A helical minibinder for a fungal bHLH protein

The surface this binder covers is a long strip running across the helices of a BHLH domain-containing protein from Lichtheimiaceae. Leucines, isoleucines and aromatic rings line the strip, interspersed with charged and polar side chains. All structures and binding outcomes here are inferred by computation, and none has been observed experimentally.

Target sequence: MNPSLRGQGPRRHPRDRMNHNANERLRRNLLNAQFDTLANLLPIPWNNHGRPTKRYIIEAALQWIEDIQYREFQYMEQVRHLQIENARLANEI

Starting binder, 82 residues: PSPRSPNGNGTPPERIAEAELRRSRRRLRRNRRAISFLRGIRRGIAEATAIVSRPILAVIDEEYEASPELAALVRRIVANPA

A model of the two together, with the target as the first chain:
Amino acid sequence: MNPSLRGQGPRRHPRDRMNHNANERLRRNLLNAQFDTLANLLPIPWNNHGRPTKRYIIEAALQWIEDIQYREFQYMEQVRHLQIENARLANEI
Amino acid sequence: PSPRSPNGNGTPPERIAEAELRRSRRRLRRNRRAISFLRGIRRGIAEATAIVSRPILAVIDEEYEASPELAALVRRIVANPA
Repeated sequence: MNPSLRGQGPRRHPRDRMNHNANERLRRNLLNAQFDTLANLLPIPWNNHGRPTKRYIIEAALQWIEDIQYREFQYMEQVRHLQIENARLANEI
Repeated sequence: PSPRSPNGNGTPPERIAEAELRRSRRRLRRNRRAISFLRGIRRGIAEATAIVSRPILAVIDEEYEASPELAALVRRIVANPA
């Protein structure tokens, strides 16, 4: 009974477009909150230019990961050295 | 083993050897505490890295699709924080 209704349907209903836009704003807001979370976790200097950019936050996070990996390596080398010394001390006792 | 002096008061070599043994035992205990402390720091670093890596992964996939090597590195860190 409704063949003309089928031919009239636009690909995007106006309510579907509004729901898509609302979902995009929600997604963007959640992403921005994740950037804020990341910025608060990192040692990023606040300056008078306002909030750090998203690019700066990502680059700071990558630098932090590299620093932490290097620091972890240094700590494990210290452990290895102490273990070797303890084996030597145990043999002397 | 060396025979003990009956007077016990003090052949200098015997007192030196006992002092050396006490120093070695103290150093071994100090080193064990240091090892435990350093391993604790390493675990804390792994946990902090995992916490930071979660929001990094979320934003990298959205903002830096052209850096799959970096995304793979971060995902590996999150999956194996040790």

The binder's long first helix stretches from target I93, past Y75 and W64, to L31. Its shorter second helix rests against target L62 and I65. Each variant adds substitutions to the running best, initially the starting design, and is compared with it.

Q: Binder A48 rests on target W64, and binder I51 grazes target L41. Is the predicted effect of A48→M with I51→Y on affinity positive, negative, or null?

A: Null, so neither is kept. M48 still lies on target W64, while Y51 reaches target T37 and L41. Binder L38 loses target Q78, and binder T49 gains target I65. Both larger side chains seem to fit without adding much overall.

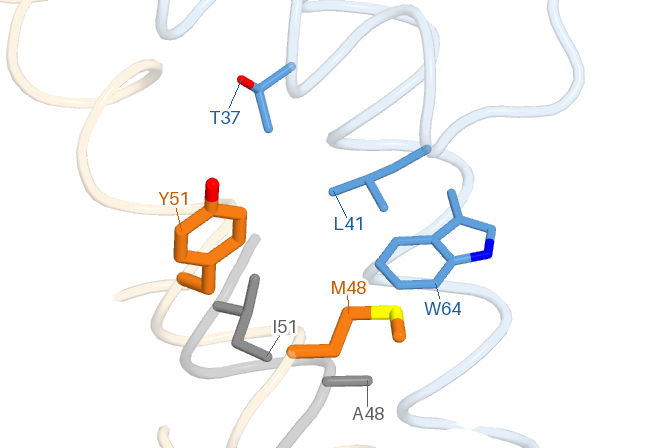
A48→M and I51→Y beside target T37, L41 and W64, with old side chains gray, new ones orange and target residues blue. Throughout, dashed lines are the polar contacts of just the one model drawn; some don't hold up in repeat predictions, and the text doesn't count them.

Q: Binder L38 sits against target Y75, Q78 and V79, while binder Y64 has no consistent partner. Claim: the variant with L38→F and Y64→N is predicted to bind about as well as the running best. True or false?

A: True, and the running best stands. F38 meets the same target residues as the leucine, and N64 also lacks a steady partner. The ring probably just repeats the leucine's hydrophobic role.

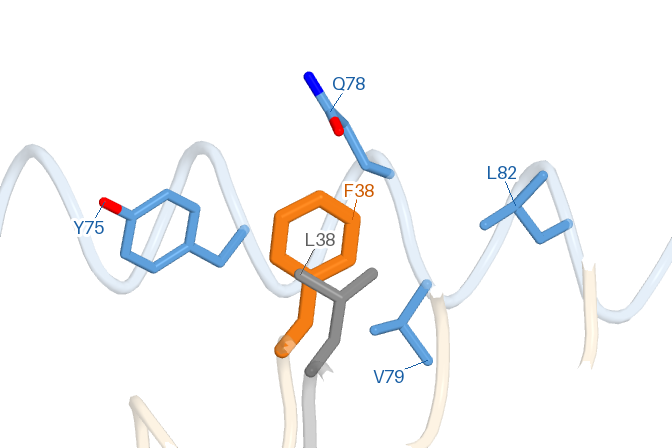
L38→F with target Y75, Q78, V79 and L82.

Q: Binder L70, in the second helix, leans on target L62. What is the computed verdict on L70→P: a help, a hindrance, or neither for binding?

A: Neither, really, and it is not adopted. P70 makes no lasting target contact, while binder E62 picks up target R27. Proline is often tolerated near the start of a helix, which may be why it costs so little.

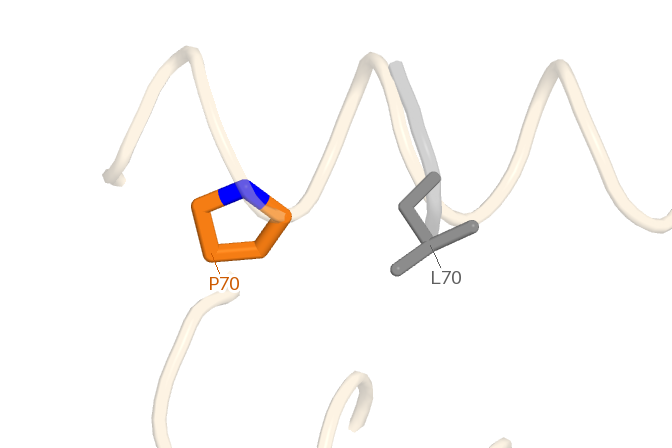
L70→P, with the old binder overlaid on the new pose and no target residue near enough to draw.

Q: Binder T49, in the long helix, only brushes target W64 and I68. Does the T49→G variant retain less predicted affinity than the running best?

A: Yes, it retains less and is dropped. G49 skims only target W64. Farther away, binder L28 loses target A90 and binder R39 gains target V79. Glycine offers no side chain to target I68 and tends to destabilize helices, either of which could account for the loss.

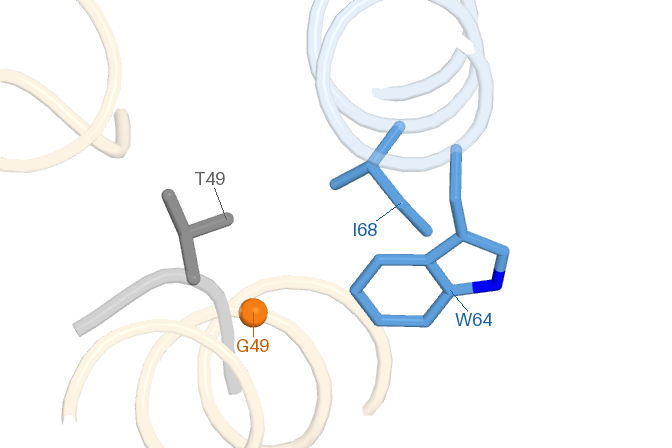
T49→G near target W64 and I68.

Q: T49→R replaces the same threonine, with its light touch on target W64 and I68. Going by the prediction, would ordering it give me a better binder than I have now?

A: Yes, a better predicted binder, and it becomes the running best. R49 lies against target I68, and binder I51 settles onto target L41. Arginine favors helices and has a long hydrocarbon stem that can cover nonpolar surface. Together with the glycine result, this suggests the position rewards reach and helix stability.

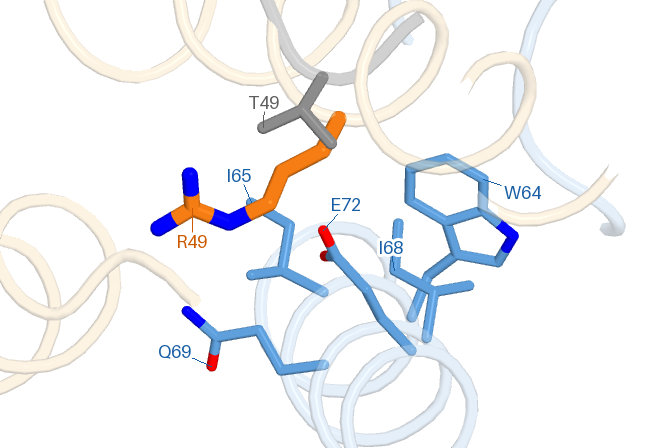
T49→R among target W64, I65, I68, Q69 and E72.

Q: Binder L28 touches target L89 and A90, and binder I56 touches target L38, A61 and I65. Is the variant with L28→I and I56→L a gain, a loss, or neutral for predicted binding?

A: A gain, and both substitutions join the running best. I28 contacts target N86 and L89, with a backbone hydrogen bond to N86. L56 nestles among target L38, I58 and A61. Nearby, binder A58 and V59 gain target Q34 and binder P55 gains target T37, although binder R25 and I77 loosen from target I93 and I65. The side chains keep their size and change their branching, so a better fit of shape is a plausible cause. Neither substitution can be credited alone.

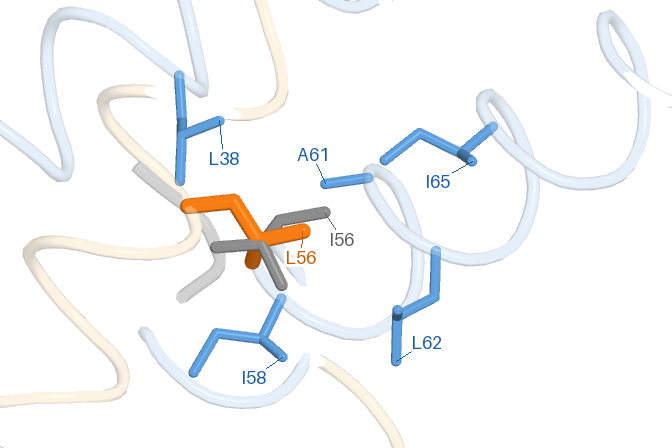
I56→L with target L38, I58, A61, L62 and I65.

Q: Binder S24 grazes target L89 and I93. Binder E62 touches target L31 and forms a salt bridge with target R27. Is the computed effect of S24→A with E62→V on affinity positive, negative, or null?

A: Null, and neither carries forward. A24 rests on target I93, while V62 keeps target L31 but gives up the salt bridge. That bridge may be worth little, or the alanine may offset its loss.

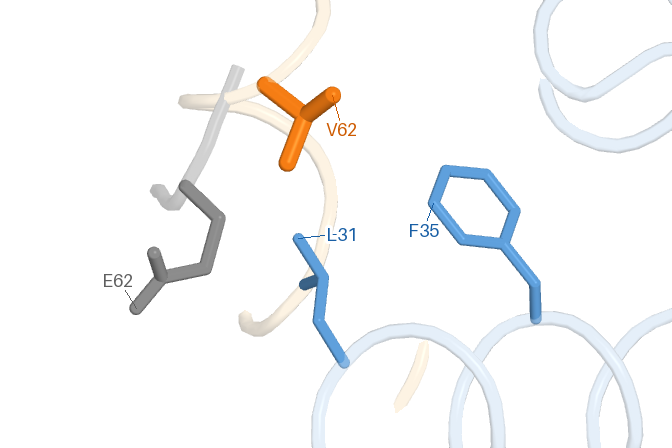
E62→V near target L31 and F35, with the old binder overlaid on the new pose.

Q: Binder R25 just reaches target I93, and binder A48 lies on target W64. Claim: the variant with R25→M and A48→E matches the running best in predicted binding. True or false?

A: True, they are about equal, so nothing changes. M25 settles on target I93, while E48 leaves target W64 and only skims I68 and R71. Binder R49 adds target I65 and a salt bridge with target E72. These shifts may cancel, though the earlier methionine also hints that position 48 is permissive.

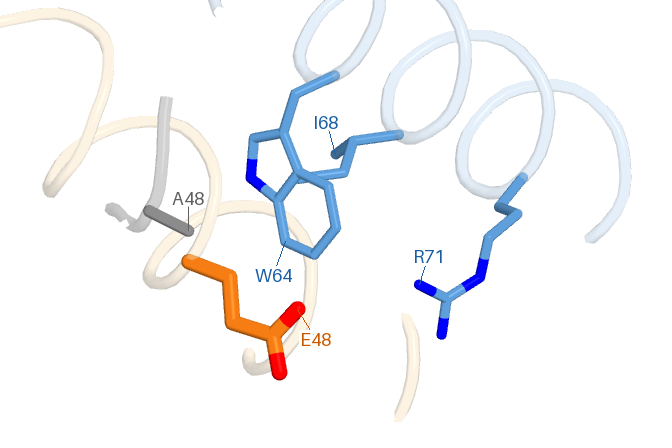
A48→E beside target W64, I68 and R71.

Q: Binder L73, in the second helix, has no regular contact with the target. Does the prediction make L73→R a help, a hindrance, or neither?

A: Neither, and the leucine stays. R73 lies on target L62 and forms a salt bridge with target E66, while binder L70 gains target E59. Exposed charge pairs must compete with water, which may explain why the new contacts bring no clear benefit.

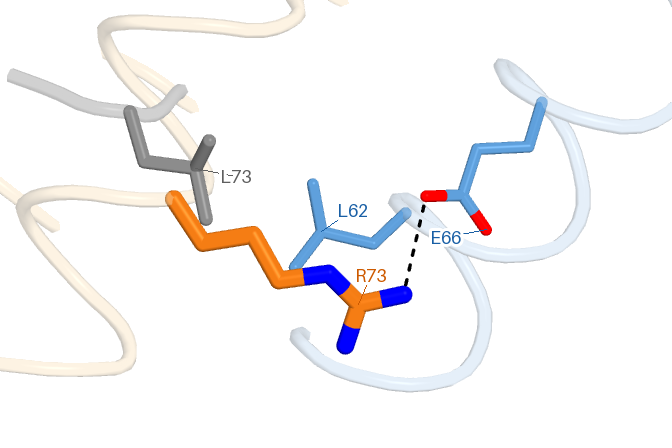
L73→R with target L62 and E66.

Q: Binder R25 makes only glancing contact with target I93. Is the charge-reversing R25→E variant expected to retain less affinity than the running best?

A: No, it is expected to retain about the same, and it is set aside. E25 brushes target I93 just as lightly. The side chain probably faces mostly solvent, where its charge matters little.

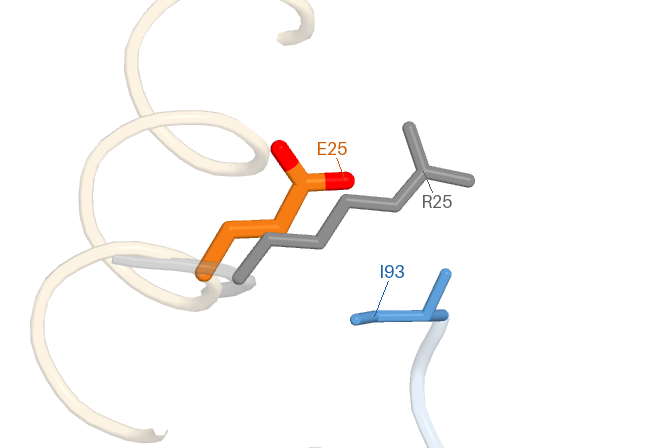
R25→E near target I93.

Q: R25→K keeps the positive charge of that arginine at the edge of target I93. Would ordering it give me a better predicted binder?

A: No, an equivalent one by prediction, so the arginine remains. K25 also merely grazes target I93, consistent with a peripheral position.

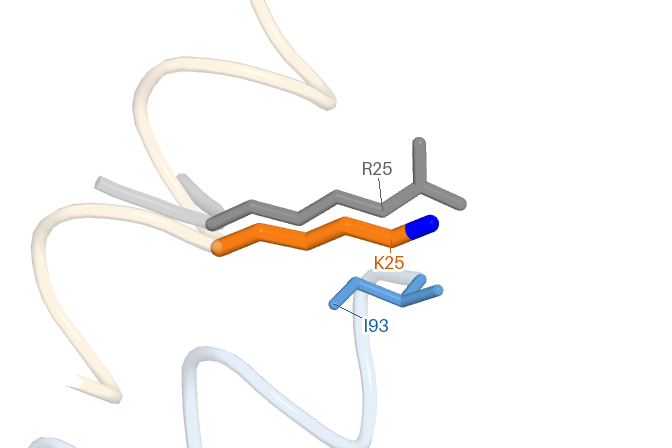
R25→K near target I93.

Q: Binder R39 skims target V79 and Q83, and binder P55 rests on target Q34, T37 and L38. How should R39→E with P55→S be labelled for modelled binding: gain, loss, or neutral?

A: Neutral, and the pair is left out. E39 skims the same residues, while S55 holds only target L38. Binder A58 and V59 lose target Q34 and I58 respectively, but binder R49 gains target Q69 and binder L56 gains target L62. The helix seems to redistribute its contacts at little net cost.

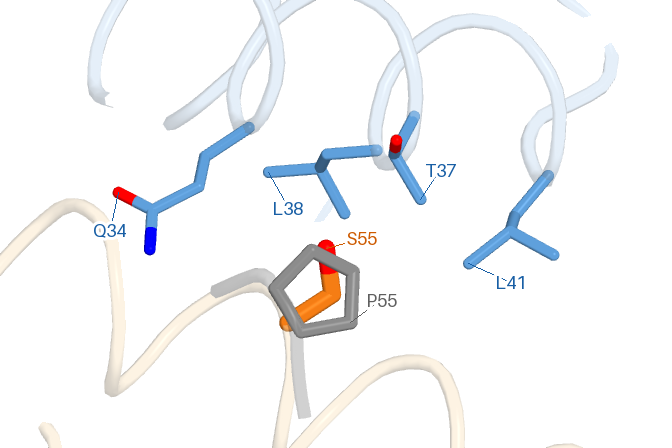
P55→S with target Q34, T37, L38 and L41.

Q: Binder V52 sits among target L41, W64 and I65, and binder E62 touches target L31 while pairing with target R27. Is the predicted effect of V52→F with E62→D on affinity positive, negative, or null?

A: Negative, so both are discarded. F52 keeps the valine's partners and adds target L42, and D62 keeps both the salt bridge and target L31. The contacts alone do not explain the decline. The ring may crowd its site, or the shorter, less helix-friendly aspartate may strain the geometry, but this variant cannot separate the two.

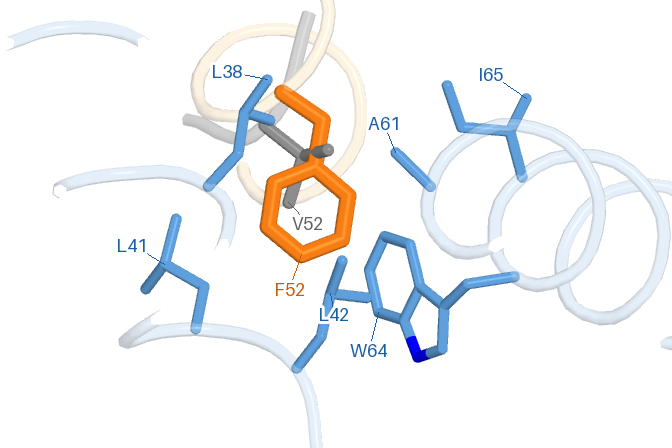
V52→F among target L38, L41, L42, A61, W64 and I65.

Q: Binder I45 contacts target I68, E72 and Y75, while binder S67, in the loop between the helices, has no steady partner. Claim: the variant with I45→L and S67→F is predicted to bind about as well as the running best. True or false?

A: False; the variant is predicted to bind better and becomes the running best. L45 keeps the isoleucine's partners and adds target R71, while F67 lies against target R55 and I58. Binder R49 extends to target I65 and Q69, though binder A48 leaves target W64 and binder P55 and A58 shed contacts. Leucine suits a helix, and the aromatic ring can cover both an isoleucine and an arginine's stem. Either or both could supply the gain.

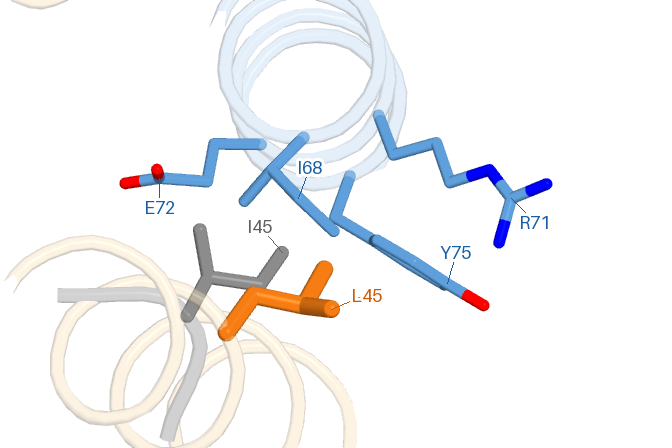
I45→L with target I68, R71, E72 and Y75.

Q: Binder R27 forms a salt bridge with target E85 and leans on target L89, while binder P55 touches target L38. Are R27→K and P55→R together a help, a hindrance, or neither for computed binding?

A: Neither, really, and the running best holds. K27 keeps target L89 but loses the bridge, and binder R55 lies on target T37 instead of L38. Binder I51 releases target L41, while binder L56 and E63 gain target L62 and L31. These additions may balance the losses.

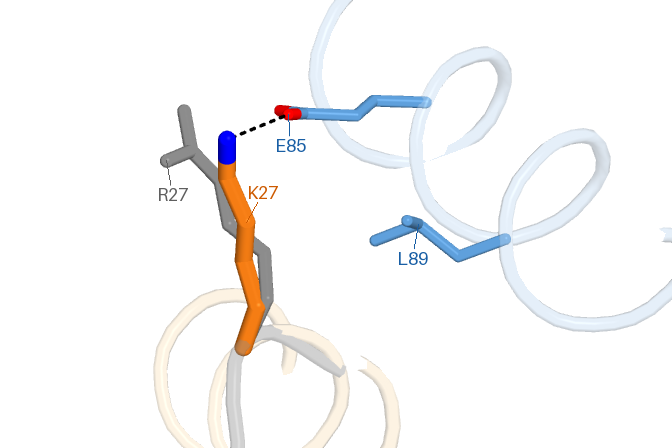
R27→K beside target E85 and L89.

Q: Binder I77 rests on target L62 and E66, and its backbone hydrogen-bonds to target Q69. Does I77→V leave less predicted affinity than the running best has?

A: No, about the same, and it is not taken up. V77 preserves all those contacts. The backbone bond needs no particular side chain, and the extra carbon of isoleucine appears dispensable.

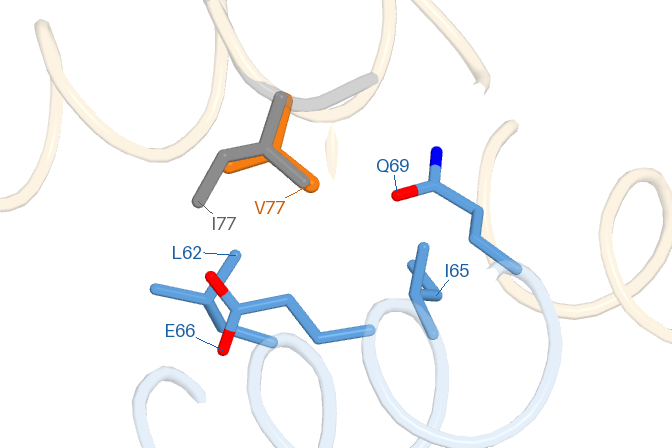
I77→V with target L62, I65, E66 and Q69.

Q: In the current running best, binder R25 has no dependable target contact. Would ordering R25→E in this background give me a better binder, according to the prediction?

A: No, an equivalent predicted binder, and R25 stays. E25 only brushes target I93, again suggesting that this position lies at the margin of the interface.

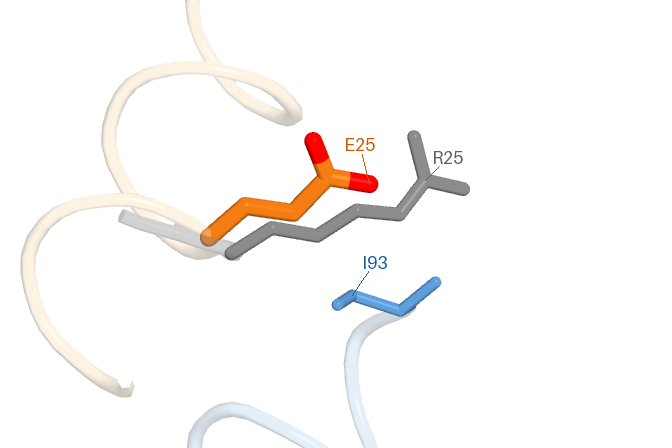
R25→E beside target I93.

Q: Binder L73 now touches target L62, and binder P81, in the tail, grazes target Q69. Is L73→R with P81→A a gain, a loss, or neutral for expected binding?

A: Neutral, so neither is retained. R73 stays on target L62, this time without a salt bridge, and A81 rests on target Q69. Binder I28 loses target A90 as binder E63 gains target L31. Arginine's stem can apparently stand in for leucine here.

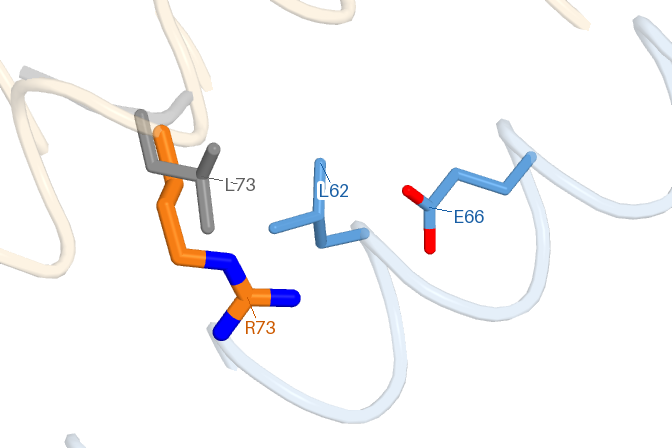
L73→R near target L62 and E66.

Q: Binder P55 touches target L38, and binder I77 meets target L62 and E66, with its backbone bonded to Q69. Is the modelled effect of P55→A with I77→V on affinity positive, negative, or null?

A: Null, leaving the running best unchanged. A55 keeps target L38, and V77 keeps its predecessor's contacts and adds target I65. Binder V59 loses target L31 while binder E63 gains it. Both positions seem to tolerate a smaller side chain.

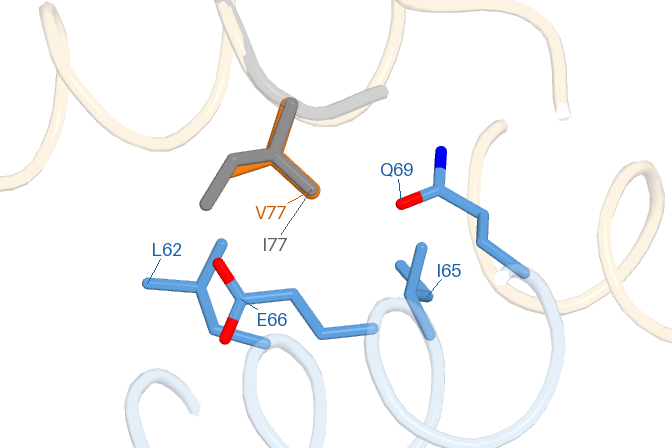
I77→V among target L62, I65, E66 and Q69.

The best design overall carries L28→I, I45→L, T49→R, I56→L and S67→F. It is predicted to bind far better than the starting design, and its interface is modelled with confidence.

Final binder: PSPRSPNGNGTPPERIAEAELRRSRRRIRRNRRAISFLRGIRRGLAEARAIVSRPLLAVIDEEYEAFPELAALVRRIVANPA

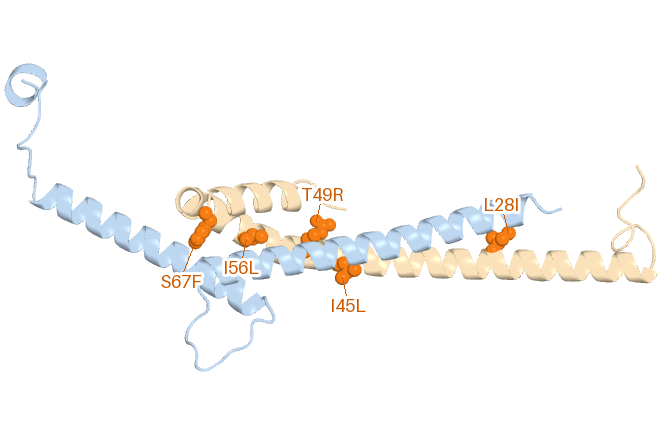
The whole final complex, with the target pale blue, the binder pale orange and side chains that differ from the start shown as orange spheres.

The predictions favor a long helix that lays hydrophobic side chains along the target's strip. Binder I28, I35, L38 and L45 cover the stretch from target A90 back to I68, and binder V52, L56 and V59 continue across target W64, L41, L38 and F35. On the second helix, binder L73, V74 and I77 gather around target L62. The favored choices include isoleucine at binder 28, leucine at 45 and 56, and phenylalanine at 67 against target R55 and I58, though each was tested only as part of a pair.

The one gain traced to a single substitution is arginine at binder 49. In the final model it lies along target I65, I68 and Q69 and joins binder R42 in pairing with target E72. Binder N31 supplies hydrogen bonds to target E85 and N86, though it was never varied.

The predictions argue against glycine at binder 49 and against combining phenylalanine at 52 with aspartate at 62. They show little preference among the residues tried at binder 25, 48, 55, 73 and 77, and an added salt bridge at the rim brings no assured benefit. What they favor most is well-fitted nonpolar contact along the strip, with a long, helix-friendly side chain reaching over target I68.